The target was the DUF6894 domain-containing protein of Georhizobium profundi.

Target sequence: MSIPMPRYFFDVIDAAGVHRDQEGQLFPTAQAADDEALIALLDIAREDMPKRRGGSLRIDVRNDQDNSIARKFLEVHQDVIEG

Starting nanobody, numbered sequentially along the chain: QVQLVESGGGLVQAGGSLTLSCVASGRTISDYAMGWFRQAPGKEREFVAAINWNGSVTNYADSVKGRFTISRDDAKNTVYLQMNSLKPEETAVYYCAARGGRSNYPGGVLLRYWGQGTQVTVSS

In silico complex, binder last:
């Protein structure tokens, strides 16, 4: 009998607020979900942060028992440098 | 800014085949991961298949492995789902979804763009 793969949820927190993941996705391990959270953080930042000229972005990973198991955070700061 | 439109759904007998298409507009899909999801009446939407930005990685739900094939044609800005040996329990609305970047696992709120869906009905 195969054992169902665990489901993990990726909440995205940005300047607009918290975007709670209600669908989730199956991963073979918590480490696989954790690795995907980093990839997702960078992909979202690449698309969004140039338009906003920086900012902050966080992804919280939850397991199917609603326990937080990982957090990925990215922040881009800008200083004005005059020459 | 990406719009996705699915087509190719319809009525098919159990054991039959269908090909779904998802045409993107607004942007090219060359830097997008694409996926197919489905939702049967009274059930939660579930993952079916995904393909990464250049087609080098595909993933499938266990229930469809060996029967369904996802593919992409970036020149036509289109993603396909070939469905073979269809079963009545695969009756559902099928949705195309997209996420920018190089993920192999499009899911949840990570999917930024969704189509309107196409109905697939598999009769016994």
């Amino acid at each position: 009998m195969s054992i169902p793969m665990p489901r993990y949820f990726f909440d995205v927190i940005d300047a607009a607020g918290v975007h709670r993941d209600q669908e989730g996705q199956l991963f073979p391990t918590a480490q696989a979900a954790d690795d995907e959270a980093l990839i997702a953080l960078l992909d979202i930042a690449r698309e969004d942060m140039p338009k906003r000229r920086g900012g902050s972005l966080r992804i919280d990973v939850r397991n199917d028992q609603d326990n937080s198991i990982a957090r990925k955070f990215l922040e881009v700061h800008q200083d004005v440098i005059e020459g | 800014q990406v719009q996705l439109v699915e087509s190719g759904g319809g009525l098919v007998q159990a054991g039959g085949s269908l090909t779904l298409s998802c045409v993107a507009s607004g942007r090219t899909i060359s830097d997008y991961a694409m996926g197919w999801f489905r939702q049967a009446p009274g059930k939660e939407r579930e993952f079916v298949a995904a393909i990464n930005w250049n087609g080098s990685v595909t993933n499938y739900a266990d229930s469809v492995k060996g029967r369904f094939t996802i593919s992409r044609d970036d020149a036509k800005n289109t993603v396909y789902l070939q469905m073979n040996s269809l079963k009545p329990e695969e009756t559902a609305v099928y949705y195309c979804a997209a996420r920018g970047g190089r993920s192999n696992y499009p899911g949840g709120v990570l999917l930024r763009y969704w189509g309107q869906g196409t109905q697939v009905t598999v009769s016994s």

All structures and effects on binding described here came from modelling and a computed interface score, not from experiment.

The first design carried Y105D/G108D in CDR3, where Y105 had rested on target F27 and G108 had grazed target E23 and G24. Predicted affinity decreased. No reliable pose emerged, possibly because an aromatic contact was removed and negative charge was brought to an acidic surface.

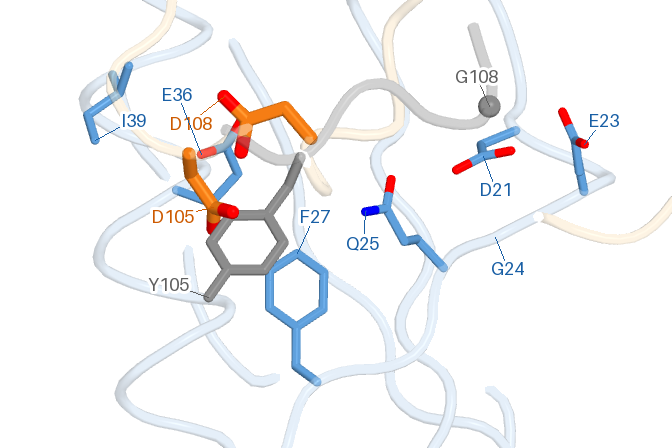
Y105D/G108D laid onto the parent pose near target E23, G24 and F27, with old side chains gray, new ones orange and target residues blue. These views use one predicted model apiece and draw its polar contacts as dashes; a bond that most other predictions lack is treated as absent in the text.

L110G/R112E replaced a leucine lying against target F10 and A40 and an arginine forming salt bridges with target E47 and D48. The design was inferior by the score and could not be placed with confidence. Glycine offered nothing to pack, and glutamate would probably have been repelled by the acidic pair.

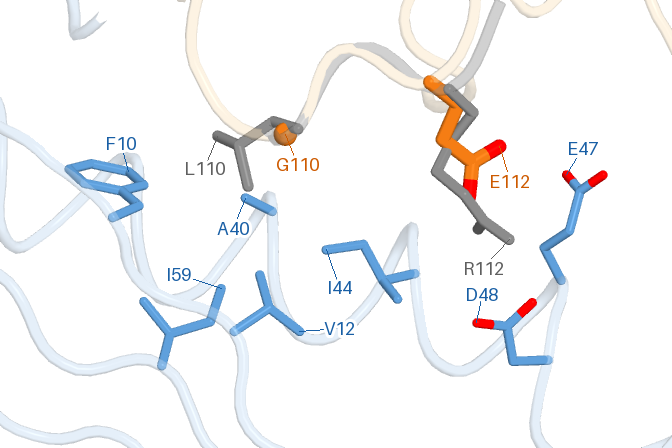
L110G/R112E near target F10, A40, E47 and D48.

R102D/L110F/R112S altered the same two residues along with R102, which lay at the edge of contact with target D43. Predicted affinity fell. The binding mode was uncertain, but the loss of positive charge facing an acidic helix was a plausible cause.

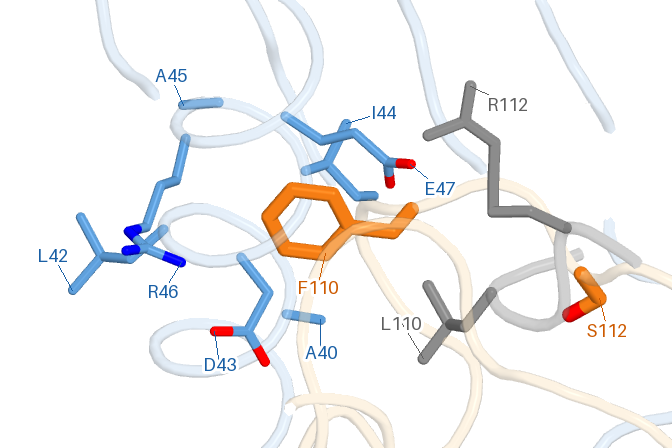
L110F/R112S laid onto the parent pose near target A40, D43, I44 and E47.

P106I replaced a CDR3 proline that only brushed target Q25. Predicted affinity increased, and this design became the parent sequence. The backbone of I106 formed a hydrogen bond with Q25, perhaps using the amide hydrogen that proline lacks. The pose also shifted: binder S103 settled against target I39 and A40, and framework F47 against target E23, while binder R45 and R99 lost their salt bridges to target E23 and E36, respectively.

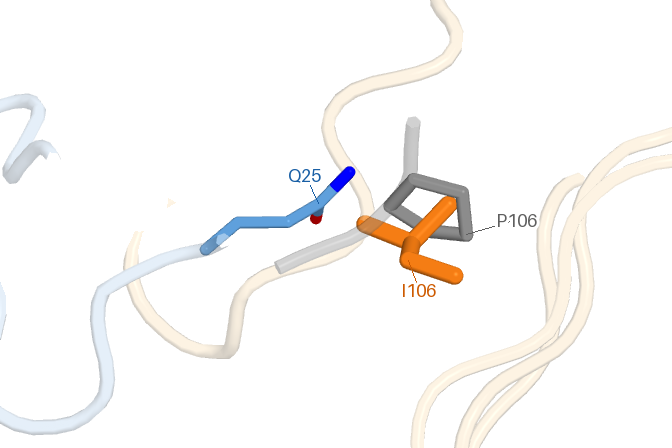
P106I beside target Q25.

In G100N/S103A, the glycine had scarcely reached target D43 and E47, whereas the serine had hydrogen-bonded to target E36 besides packing on I39 and A40. The pair was superior by the score and was carried forward. N100 remained peripheral, and A103 lost the E36 bond but kept the packing and a backbone hydrogen bond to D43. A methyl group may have suited this nonpolar spot better than a hydroxyl, although neither mutation was tested alone.

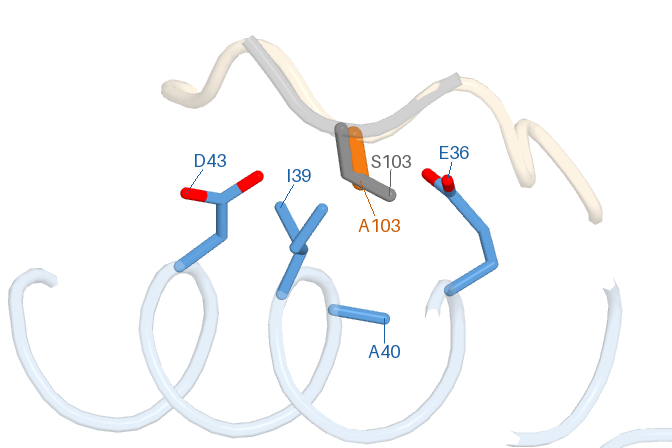
S103A among target E36, I39, A40 and D43.

N100G/L111M/Y113H reverted the peripheral asparagine, changed a leucine with no steady target contact, and replaced a tyrosine that hydrogen-bonded to target E47 and K51. Predicted affinity rose, making this the parent sequence. G100 gained a backbone hydrogen bond to E47, H113 kept its bond and packing there, and binder R112 now lay against target I44, while M111 made no lasting contact. A closer fit along the helix may have accounted for the combined gain.

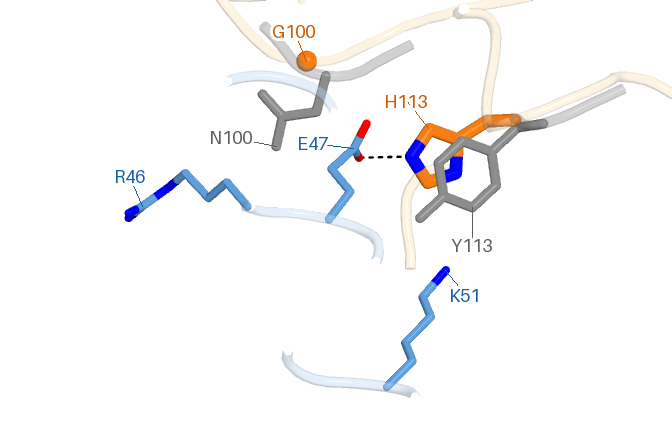
N100G/Y113H near target R46, E47 and K51.

R99W/A103S exchanged an arginine that paired with target D43 and lay on I44, together with the alanine on target I39 and A40. The result was far inferior by the score. W99 packed on D43 and I44 but could not form a salt bridge, a likely cost that the restored hydrogen bond from S103 to E36 did not offset.

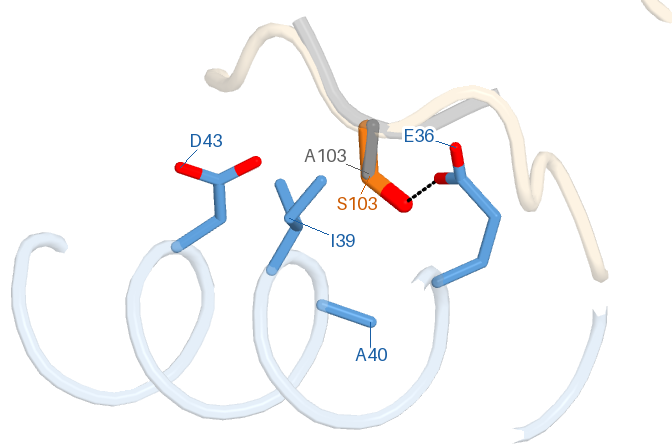
A103S among target E36, I39, A40 and D43.

G101L/Y105K/L110G involved a glycine marginally touching target D43, the leucine now on I44, and the tyrosine, which by then packed against target F10, G24, Q25 and F27 and hydrogen-bonded to D21. Predicted affinity dropped sharply. No dependable pose was found; stripping out both the aromatic ring and the leucine probably removed much of the nonpolar contact.

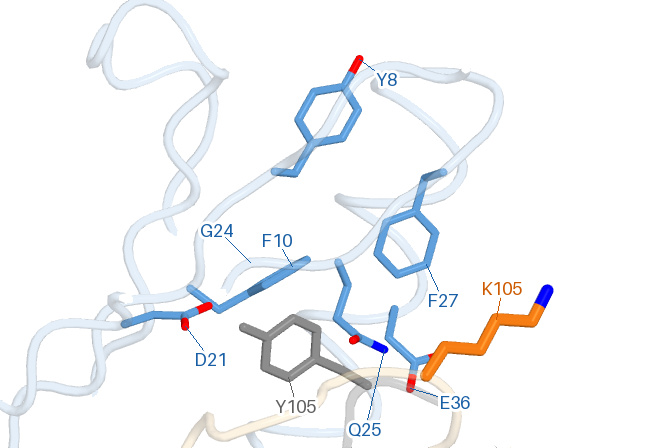
Y105K near target F10, D21, Q25 and F27.

V57R/R99K/N104L changed a CDR2 valine just reaching target Q25, the arginine on D43 and I44, and an asparagine whose backbone bonded to target Q25 and E36. A large decrease in predicted affinity followed. R57 found no steady partner, L104 kept the backbone bonds, and K99 retained the salt bridge but not the I44 packing. Charge alone may therefore have been insufficient at position 99, though the other mutations could have contributed.

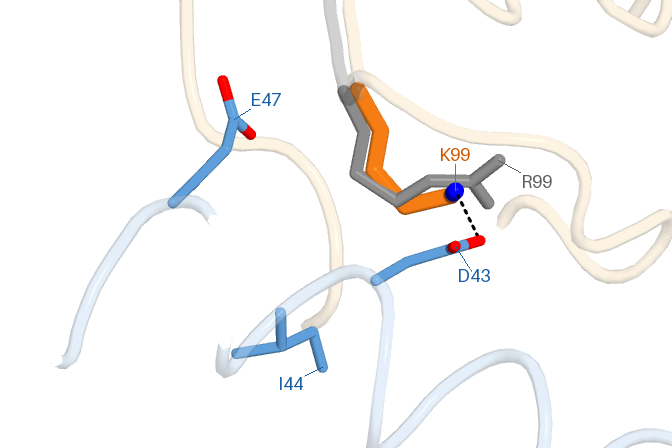
R99K near target D43, I44 and E47.

S56G altered a CDR2 serine that had no persistent contact with the target. Predicted affinity was essentially unchanged, and the parent sequence was retained. The glycine made no steady contact either, consistent with a position outside the interface.

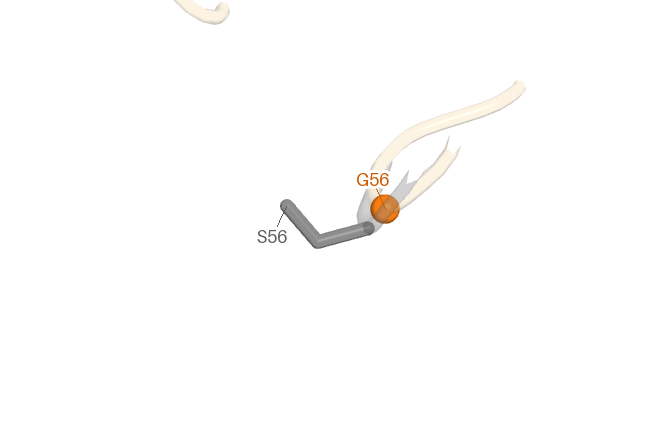
S56G, with no target residue close enough to be drawn.

L110Q/R112V replaced the leucine on target I44 and the arginine that ran along I44 and E47 to a salt bridge with D48. This design was inferior by the score. Q110 packed on target V12 and I44, but V112 hardly reached the helix, and binder R99 lost its pairing with D43. The missing salt bridges probably outweighed the added packing.

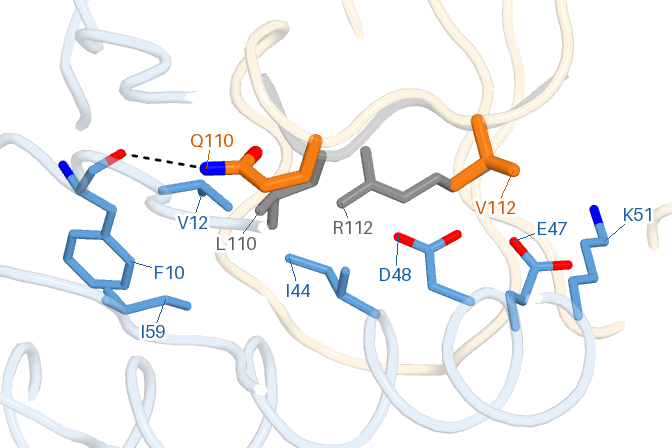
L110Q/R112V near target V12, I44, E47 and D48.

In R99Q/R102K, the first arginine had engaged target D43 and I44, and the second had bonded to D43 through its backbone. Predicted affinity declined. K102 preserved that bond, whereas Q99 lost steady contact and binder G100 lost its bond to target E47, pointing to position 99 as the likelier cause.

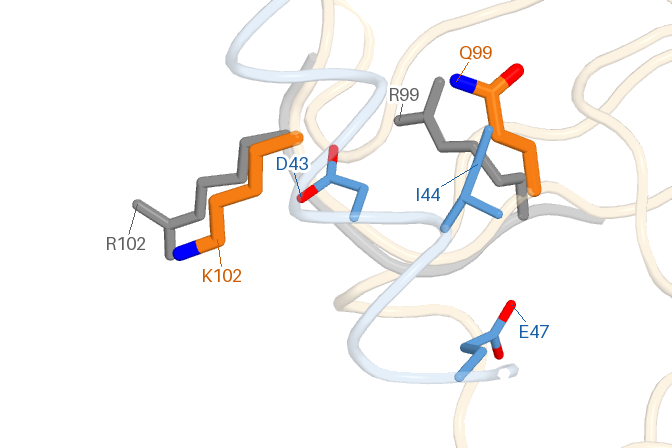
R99Q/R102K near target D43, I44 and E47.

I106M/L110I exchanged the isoleucine whose backbone bonded to target Q25 and the leucine on target I44. The design proved superior by the score and became the parent sequence. Both contacts persisted, and new ones appeared elsewhere: binder N59 packed on Q25, binder Y105 packed on target E36, and framework D62 formed a salt bridge with target R7. The altered side-chain shapes may have let the nanobody seat more fully.

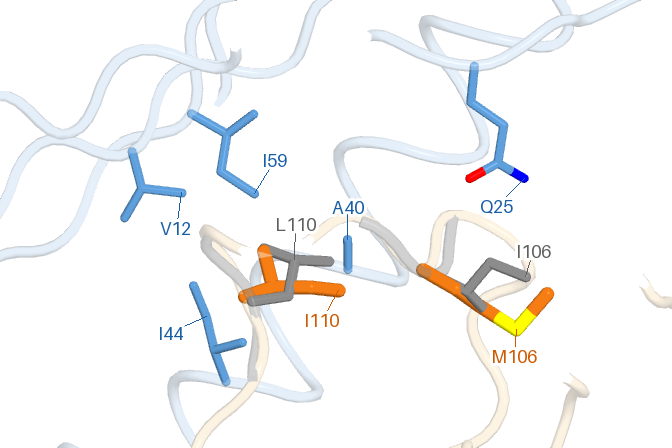
I106M/L110I near target V12, Q25, A40 and I44.

R99H/N104D/R112L removed the arginines paired with target D43 and D48 and the asparagine whose backbone held Q25 and E36. Predicted affinity decreased greatly. In a different pose, H99 hydrogen-bonded to D43, L112 lay on target V12 and I44, and D104 had no stable partner. The swing toward negative charge was probably ill suited to this acidic face.

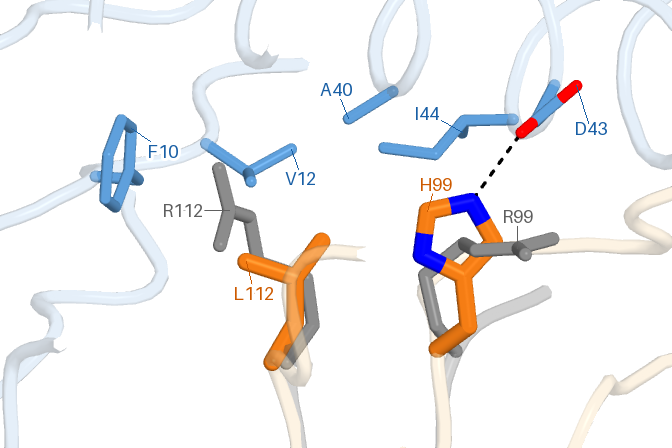
R99H/R112L near target V12, A40, D43 and I44, with the old binder laid onto the new pose.

G101H/N104Y enlarged the glycine bordering target D43 and the asparagine bonded to Q25 and E36. By the score, it was far inferior to the parent sequence. Without a trustworthy pose the cause remained unclear, although the rings may have crowded the loop or disturbed its conformation.

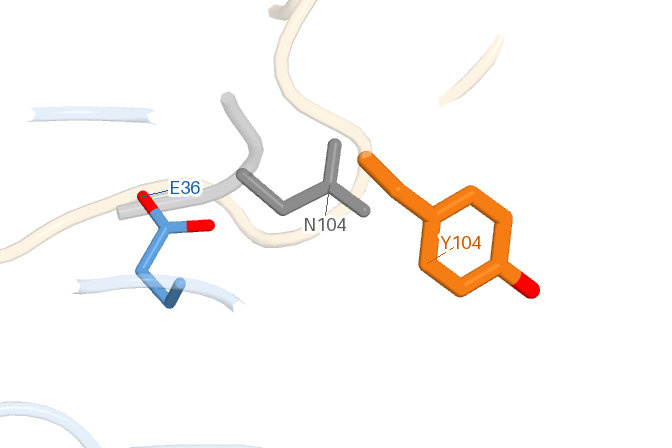
N104Y beside target E36.

R112A truncated the arginine that packed along target I44, E47 and D48 and paired with D48. Predicted affinity went down. The alanine barely reached E47, and because this mutation stood alone, it supported a contribution from the long, charged side chain itself.

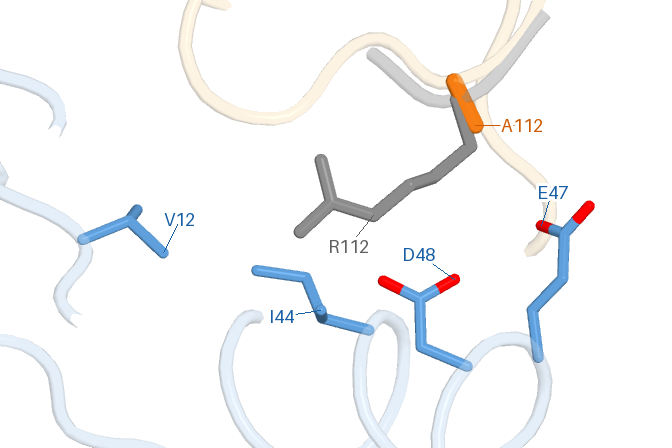
R112A near target V12, I44, E47 and D48.

G100R/A103L replaced the glycine whose backbone bonded to target E47 and the alanine against I39 and A40. Predicted affinity fell steeply. L103 still packed, but the backbone bonds from both positions disappeared, as did the salt bridge from binder R99 to D43. The larger side chains probably held the loop away from the helix, despite the added positive charge.

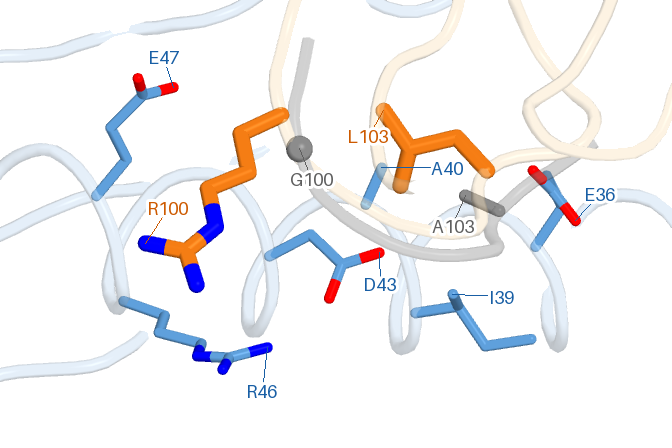
G100R/A103L near target I39, A40, D43 and E47.

A103S/M106P/I110L restored the starting residues at positions that contacted target I39 and A40, Q25, and I44, respectively. The design was markedly inferior by the score. S103 bonded to E36 but lost its packing, L110 moved to A40, and neither P106 nor binder N104 made a backbone bond to Q25. This agreed with the earlier inference that proline hindered pairing with that segment, without isolating its effect.

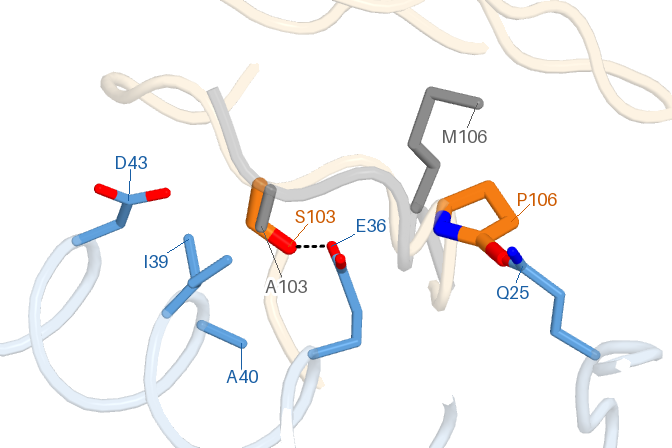
A103S/M106P near target Q25, E36, I39 and A40.

A103R/N104L changed the alanine on target I39 and A40 and the neighboring asparagine bonded to Q25 and E36. The loss in predicted affinity was large. The model gave no confident placement, and arginine was probably too bulky for a site where the backbone approached the helix closely.

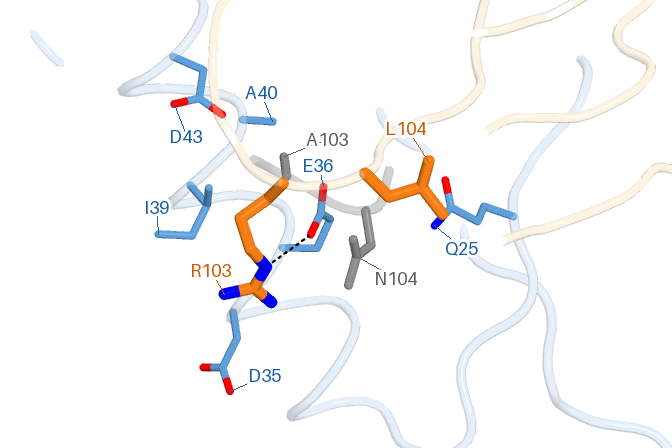
A103R/N104L near target Q25, E36, I39 and A40.

The best design overall was thus the parent sequence established by I106M/L110I. It differed from the start by S103A/P106M/L110I/L111M/Y113H, had a confidently modelled interface, and was far superior by the score.

Final sequence: QVQLVESGGGLVQAGGSLTLSCVASGRTISDYAMGWFRQAPGKEREFVAAINWNGSVTNYADSVKGRFTISRDDAKNTVYLQMNSLKPEETAVYYCAARGGRANYMGGVIMRHWGQGTQVTVSS

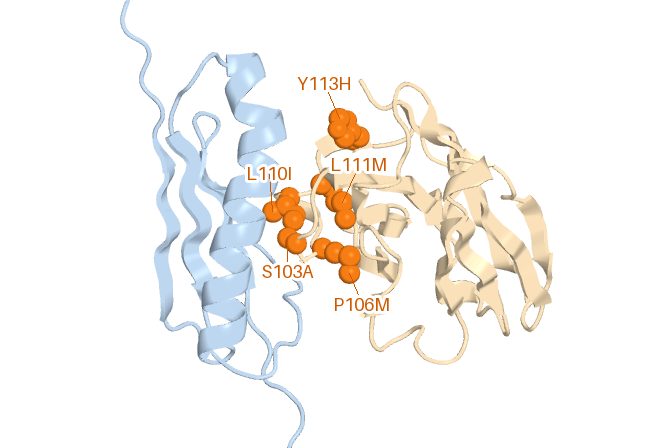
The final complex, with the target pale blue, the binder pale orange and side chains that differ from the start as orange spheres.

The predictions favored a binder whose CDR3 met the target's acidic helix with long, positive side chains: R99 for target D43 and R112 for D48, both also packing on I44. Small residues, G100 and A103, let the binder backbone approach the helix, and H113 hydrogen-bonded to target E47. The preferred nonpolar contacts were the ring of Y105 against target F10 and F27, V109 against V12 and H19, and an aliphatic residue at 110 against I44. At 106, isoleucine or methionine allowed a backbone bond to target Q25, which the backbone of N104 also engaged. The predictions disfavored proline at 106, replacement of R99, R112 or Y105, added acidic residues in CDR3, and bulky side chains at 100, 101, 103 and 104, although most of these preferences rested on mutations made in combination.